# Redesigning a minibinder against NATD1, change by change

The surface this binder covered on NATD1, a protein from Rhabditomorpha, had two parts: the exposed edge of a β-strand and the face of a neighbouring helix. In the starting model, the 76-residue minibinder laid its third strand along that edge and its second helix against the target's helix.

Target sequence, possibly one domain of the protein: FPHLGNGSAAKLCYDELPGRILDFVHTETPPDQQGKGVARMLVKEGFKYAAENKFKIRPTCPYVAKYATEMATEDERKLLTTYRDLA

Starting binder: SDEAEAELRREARRILRRHGGGRFRLRRRPGEVTFTLEDASLEAMAAVVRLVQRYAAAISSAGRRITFEVFPRPAR

Predicted structure:
């Protein structure tokens, strides 16, 4: 049987909260888009936008939290509302 | 505004044409704006996302939620 691959979009969704916070609430990477770097590109552009416009980022989505731990630069990590948790 | 939205659509489509094609759509709903990109290269999609973000305040002034939906060009 053909896999029902969702044929759906890769997604990034964020909410603007009071206090110039972007809450990255949802990310999707459909199976047929894995390895293409789309979700990473969307998140990286979101971080650039936040930096340029003086927002902080709340990493509610698990993917964005993982990005922050494993891929983000120190400058990007400083944009996080959770940055104060230095390990 | 309607004017900023029309300009965004023109500029996004111009970028897509220069990068080998693709489609751009924008849908506004109360509290939400969704931008859809279809059948575009990764480079083209990144460029359009950057463009959209420059227009964000003018387009989603009442919106609290911004969503990007991306359908990349199939691999060959």
């Amino acid at each position: 049987f053909p896999h029902l691959g969702n044929g759906s979009a890769a997604k990034l969704c964020y909410d603007e909260l009071p206090g110039r916070i972007l809450d990255f609430v949802h990310t999707e990477t459909p199976p047929d888009q894995q390895g293409k770097g789309v979700a990473r590109m969307l998140v990286k552009e979101g971080f650039k936008y936040a930096a340029e416009n003086k927002f902080k980022i709340r990493p509610t989505c698990p993917y964005v939290a993982k990005y922050a731990t494993e891929m983000a630069t120190e400058d990007e990590r400083k944009l996080l509302t959770t940055y104060r948790d230095l390990a | 505004s309607d004017e900023a939205e029309a300009e965004l659509r023109r500029e996004a489509r111009r970028i897509l044409r220069r990068h080998g094609g693709g489609r751009f759509r924008l849908r506004r709903r109360p509290g939400e704006v969704t931008f859809t990109l279809e059948d575009a290269s990764l480079e083209a999609m990144a460029a359009v996302v950057r463009l959209v973000q420059r227009y964000a305040a003018a387009i989603s002034s009442a919106g609290r939620r911004i969503t990007f939906e991306v359908f990349p060009r199939p691999a060959r």

Every structure and outcome here is a computed prediction, with no affinity measurement behind it. A script chose the changes, always in the binder, and each mutant was built on and compared with the best design so far, the incumbent.

## Q53E/E69R

Q53E/E69R was predicted to destabilize the complex severely. Binder Gln53, on the helix, had rested against target Tyr49, and binder Glu69, on the strand, against target Lys11. The mutant could not be placed reliably, so its contacts were unknown. An acid near target Glu45 and an arginine beside Lys11 might each meet repulsion, but the pair did not separate these possibilities.

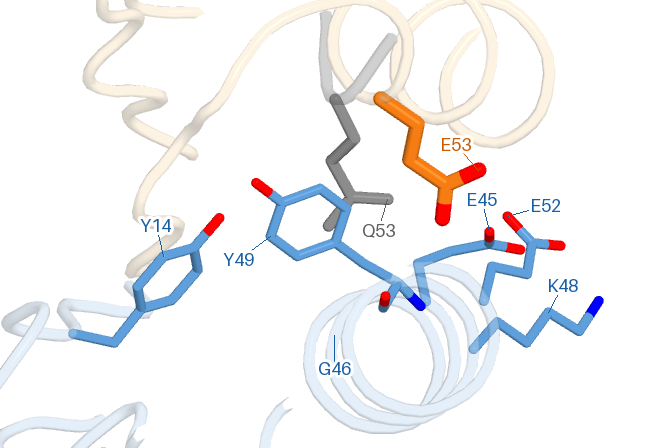
Q53E overlaid on the incumbent's pose near target Tyr14, Glu45 and Tyr49, with the old side chain gray, the new one orange and target residues blue. The close-ups each come from a single predicted structure, whose polar contacts are dashed; the discussion ignores those that don't recur across predictions.

## V33H/V70A

V33H/V70A was predicted to stabilize the complex and became the incumbent. Position 33, on the binder's second strand, made no consistent target contact as either residue. On the third strand, Ala70 kept the backbone hydrogen bond to target Ala10 but gave up valine's contacts with target Gln33, Val38 and Leu42.

Elsewhere, binder Met45 reached target Val38, and binder Gly63 gained a backbone bond to target Glu16. A smaller residue may have let the binder settle closer, though His33 could also have contributed through the fold.

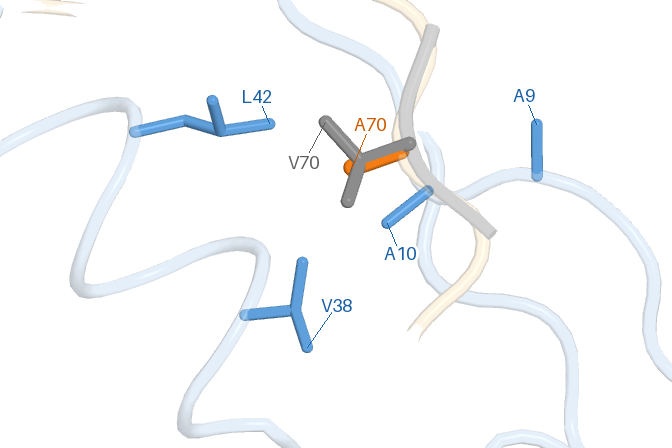
V70A beside target Ala10, Val38 and Leu42.

## L42M/E69K

With L42M/E69K, the predicted complex was strongly destabilized, and no dependable binding arrangement emerged. Binder Leu42, on the helix, had nestled against target Val38 and Met41, while binder Glu69 formed a salt bridge with target Lys11 in the incumbent. Flexible methionine might fill that hydrophobic site less snugly, and lysine could not preserve the bridge. Either might have mattered.

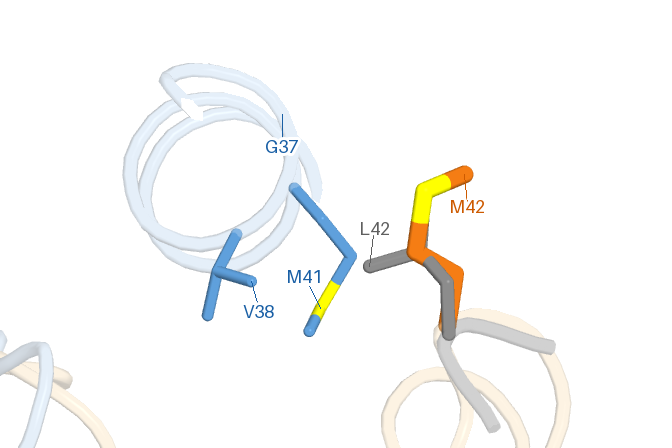
L42M overlaid on the incumbent's pose, with target Gly37, Val38 and Met41.

## R64D

R64D alone was predicted to cause a large loss of stability, leaving the binder's position uncertain. Binder Arg64, near the start of the third strand, had made a backbone hydrogen bond to target Glu16. Aspartate could in principle make the same bond, so the side chain was the likelier problem: it favors strands poorly and would bring negative charge toward target Asp15 and Glu16.

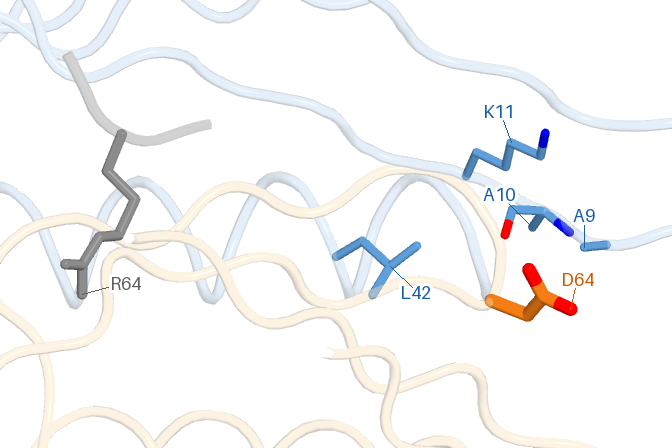
R64D overlaid on the incumbent's pose, with target Ala9, Ala10, Lys11 and Leu42.

## A46L/A70L

A46L/A70L was also predicted to destabilize the complex heavily, with no trustworthy model of the bound mutant. Binder Ala46 had touched target Met41 from the helix, and binder Ala70 had bonded to the backbone of target Ala10. Enlarging both at once may have crowded the interface.

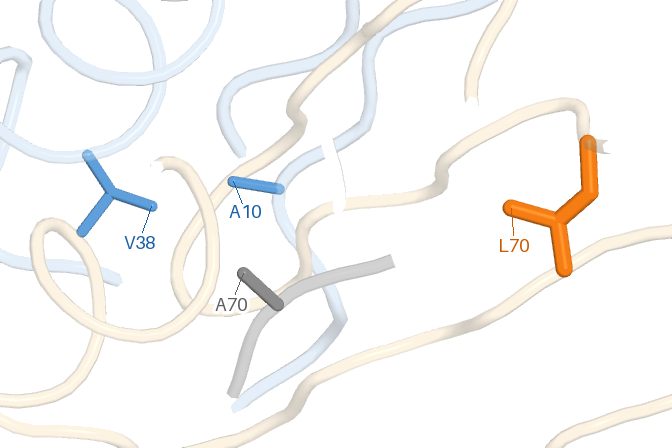
A70L overlaid on the incumbent's pose beside target Ala10 and Val38.

## R50L/R65Y

Predicted stability fell sharply with R50L/R65Y. On the binder's helix, Arg50 had formed salt bridges with target Glu45 and Glu52, despite the nearby positive charge of target Lys48. On its strand, Arg65 had lain against target Cys13 and paired with Asp15. The mutant found no convincing placement, plausibly because neither neutral replacement could complement those acids, although their individual costs remained unknown.

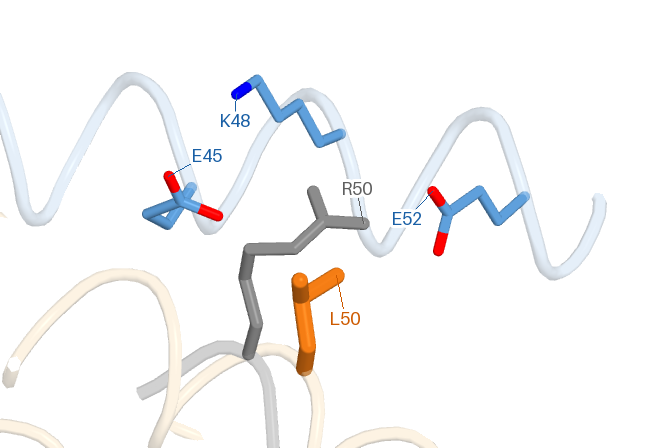
R50L overlaid on the incumbent's pose, with target Glu45, Lys48 and Glu52.

## A70Q

A70Q was predicted to destabilize the complex greatly. Binder Gln70 kept the backbone bond to target Ala10 and added contact with Val38 and a hydrogen bond to Gln33. Binder Met45 also reached target Met41, while binder Ser60 lost its hydrogen bond to target Glu16.

Extra contacts therefore did not mean a better design. Since this change came alone, it showed a clear preference for alanine over glutamine, perhaps because a long polar side chain fitted badly in a tight, hydrophobic spot.

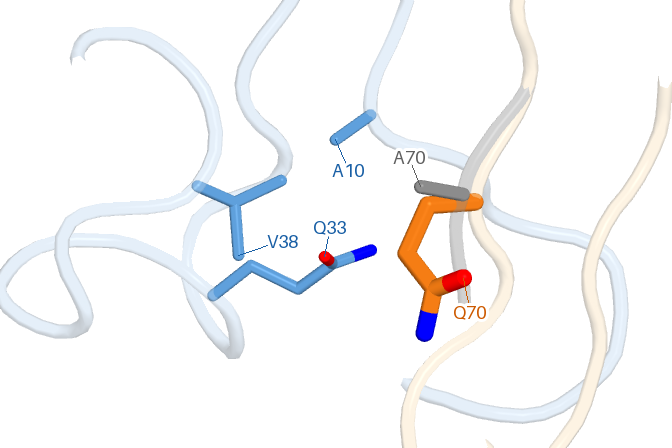
A70Q with target Ala10, Gln33 and Val38.

## L42A/A70T

A large predicted destabilization followed L42A/A70T. Binder Ala42 no longer held leucine's contacts with target Val38 and Met41. Binder Thr70 kept the backbone pairing with target Ala10 and added a side-chain hydrogen bond to that backbone. However, binder Met45 lost target Val38, and binder Phe68 lost target Leu42. The hydrophobic cluster appeared to have loosened, through either change or both.

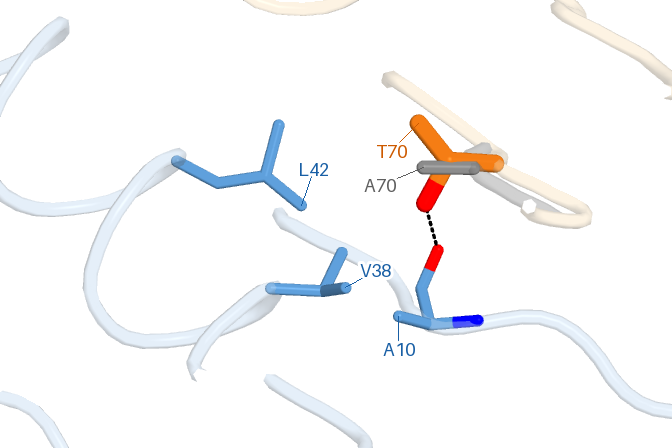
A70T beside target Ala10, Val38 and Leu42.

## F68V

F68V was predicted to destabilize the complex. From the middle of the binder's third strand, Phe68 had touched target Tyr14 and Leu42. Valine retained the Leu42 contact and the backbone bond to target Leu12 but fell short of Tyr14. Although valine suits strands, it probably filled this space less well than an aromatic ring.

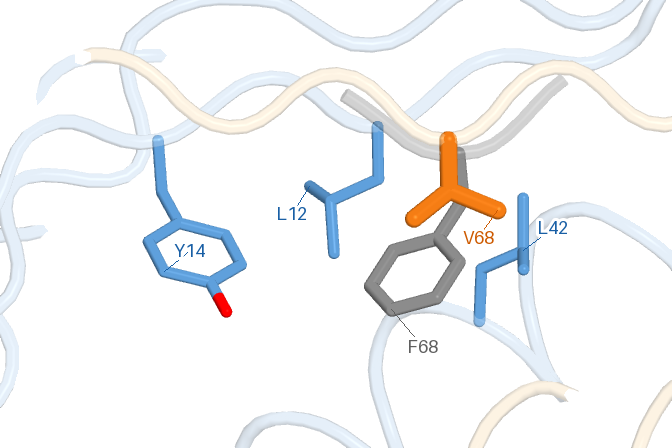
F68V among target Leu12, Tyr14 and Leu42.

## Q53R/A70L

Q53R/A70L lowered the predicted stability of the complex. Binder Arg53 added target Tyr14 to the existing Tyr49 contact, and binder Leu70 reached target Val38 and Leu42 while still bonding to Ala10. Meanwhile, binder Met45 lost target Val38, and binder Ser60 and Gly63 lost their bonds to target Glu16.

This partly undid what had accompanied V70A, suggesting that bulk at position 70 shifted the binder, though Arg53 could not be cleared.

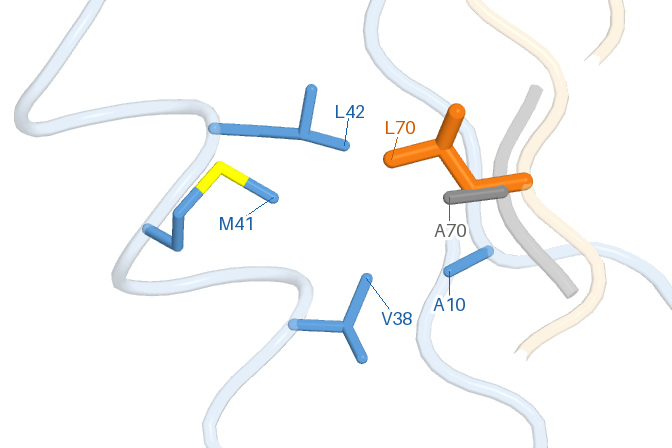
A70L with target Ala10, Val38, Met41 and Leu42.

## A56L

A56L was predicted to stabilize the complex, and the mutant took over as the incumbent. On the binder's helix, Ala56 had only grazed target Tyr49, whereas leucine brushed both Tyr49 and Tyr14. Binder Ser60 lost its bond to target Glu16, and binder Phe68 lost contact with Tyr14. Leucine might have covered the tyrosine rings better, but such faint contacts did not really explain the gain.

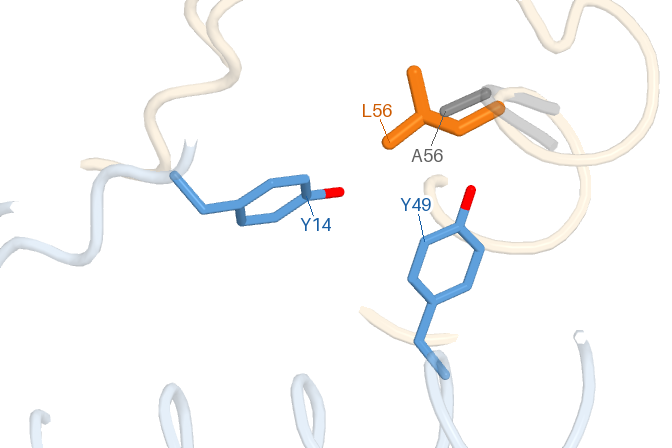
A56L near target Tyr14 and Tyr49.

## V49H/S61A

For V49H/S61A, the prediction was a much less stable complex. Binder His49, on the helix, touched target Glu45 as valine had, and loop position 61 stayed in marginal contact with target Glu16. The losses lay elsewhere: binder Leu42, Met45 and Arg65 parted from target Met41, Val38 and Cys13, respectively. A bulkier, polar ring may have pushed the helices apart, though S61A was not tested separately.

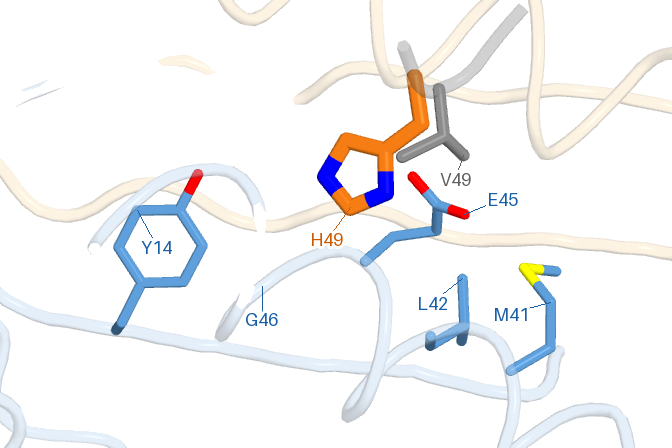
V49H with target Tyr14, Met41, Leu42 and Glu45.

## M45Y/A70E

M45Y/A70E was predicted to destabilize the complex. Binder Tyr45 kept methionine's contact with target Val38. Binder Glu70 retained the backbone bond to target Ala10 and pressed against Val38 and Leu42, while binder Pro72 moved from target Gln33 to Gln34. Placing a charge against hydrophobic residues was probably costly, but the larger tyrosine may have shared the blame.

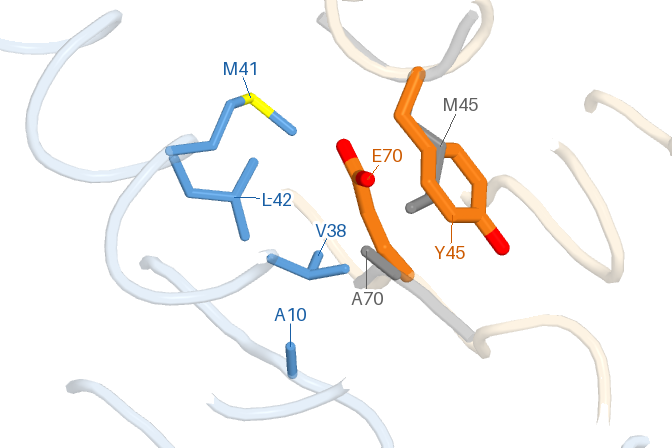
A70E and M45Y with target Ala10, Val38, Met41 and Leu42.

## Q53H/F71R

Q53H/F71R raised the predicted stability of the complex, making it the incumbent. Binder His53 still lay against target Glu45 and Tyr49, without the hydrogen bond that Gln53 had by then formed to the Glu45 backbone. Near the end of the binder's strand, Arg71 touched only target Ser8, where phenylalanine had also covered Gly7 and Ala9.

The contacts offered little explanation. Histidine may have suited the neighbouring tyrosine ring, or arginine a partly exposed site.

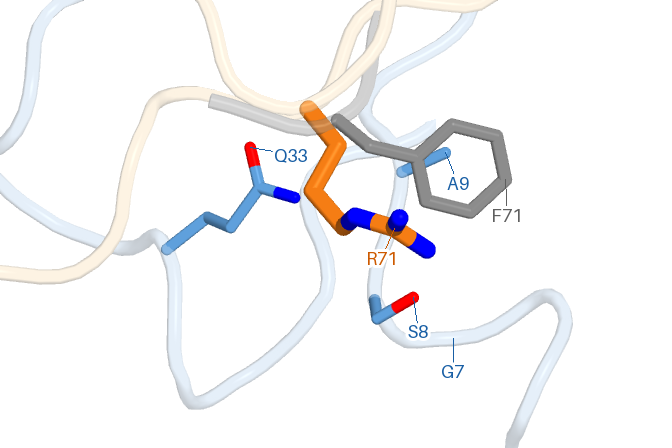
F71R beside target Gly7, Ser8, Ala9 and Gln33.

## A46K/T67V

A46K/T67V left predicted stability essentially unchanged, so the incumbent stayed. Binder Lys46 kept alanine's contact with target Met41 and extended to Glu45. On the binder's strand, Val67 settled against target Cys13, where threonine had only skimmed Leu12 and Cys13. Position 46 apparently had room for a long, flexible side chain.

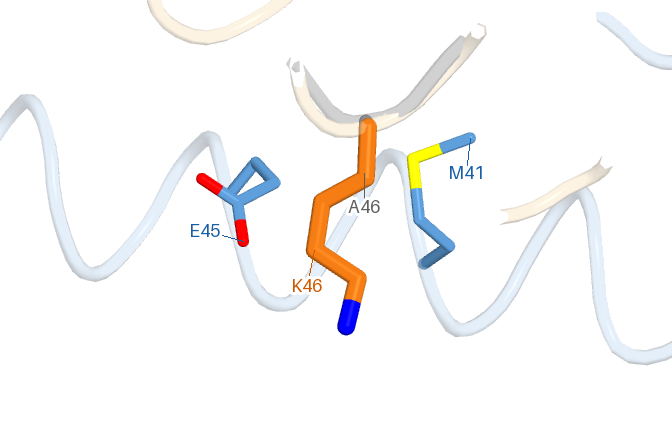
A46K with target Met41 and Glu45.

## A46Q/S61R

A46Q/S61R was likewise predicted to be neutral and was not kept. Binder Gln46 touched target Met41 and hydrogen-bonded to Glu45, while binder Arg61 remained as distant a neighbour of target Glu16 as serine. Binder His53 and Phe68 gained interactions with target Tyr14, and binder Leu56 with Tyr49. The contacts did not reveal why these additions brought no benefit.

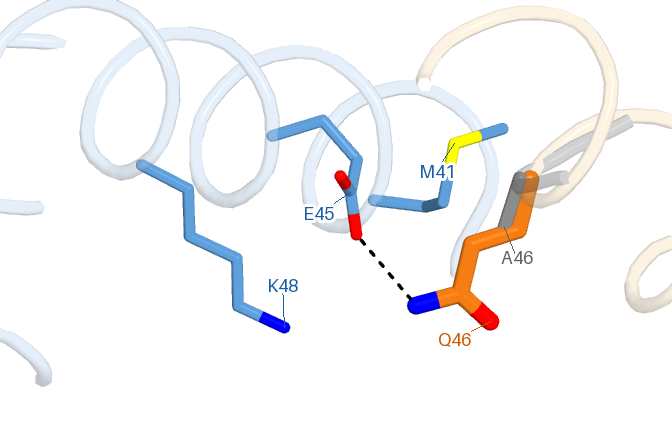
A46Q with target Met41, Glu45 and Lys48.

## R50K/E69K

R50K/E69K made little difference to predicted stability, and the incumbent remained. Binder Lys50 preserved the salt bridge with target Glu45, still close to Lys48. Binder Lys69 lay against target Lys11 without glutamate's salt bridge. That bridge thus seemed dispensable, which cast more suspicion on L42M in the earlier L42M/E69K mutant, although the background had since changed.

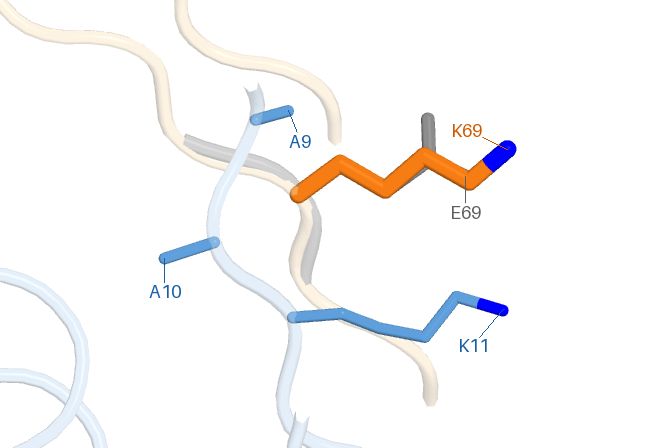
E69K beside target Ala9, Ala10 and Lys11.

## What NATD1 wants from a binder

The best design carried V33H/Q53H/A56L/V70A/F71R. It was predicted to form a far more stable complex than the starting binder, with a confidently modelled interface.

Final binder: SDEAEAELRREARRILRRHGGGRFRLRRRPGEHTFTLEDASLEAMAAVVRLVHRYLAAISSAGRRITFEARPRPAR

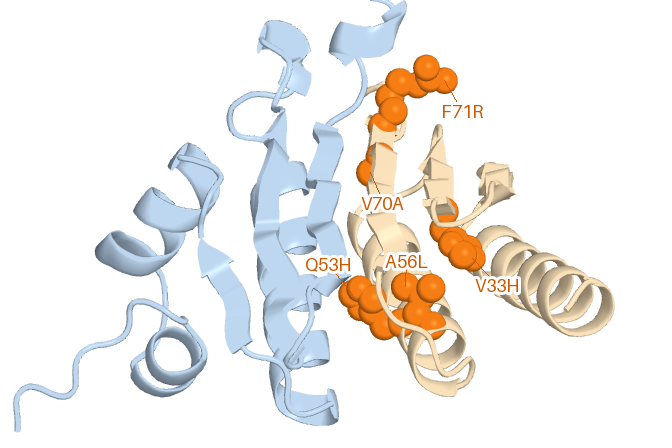
The final complex, with the target pale blue, the binder pale orange and the side chains that differ from the start as orange spheres.

The predictions favored a binder strand paired along the target's edge, with binder Gly63 and Arg64 bonding to target Glu16, Ile66 to Tyr14, Phe68 to Leu12 and Ala70 to Ala10. They preferred a large aromatic at binder position 68 and a small residue at 70, where every mutant that enlarged the alanine fared worse.

On the binder's helix, they favored keeping hydrophobic Leu42, Met45 and Val49 against the target's Val38, Met41 and Glu45, and placing leucine at 56 near the target's tyrosines. His53 and Arg71 were supported only as a pair. Positive side chains suited the target's acids: arginine or lysine at binder position 50 for Glu45, Arg65 for Asp15, and Arg64, which formed a salt bridge with Glu16 in the final model.

Binder positions 46, 61, 67 and 69 tolerated some substitutions in paired changes. The predictions argued against aspartate at 64, removing the positive charges at 50 and 65 together, trimming Phe68, and adding bulk at 70 merely to gain contacts.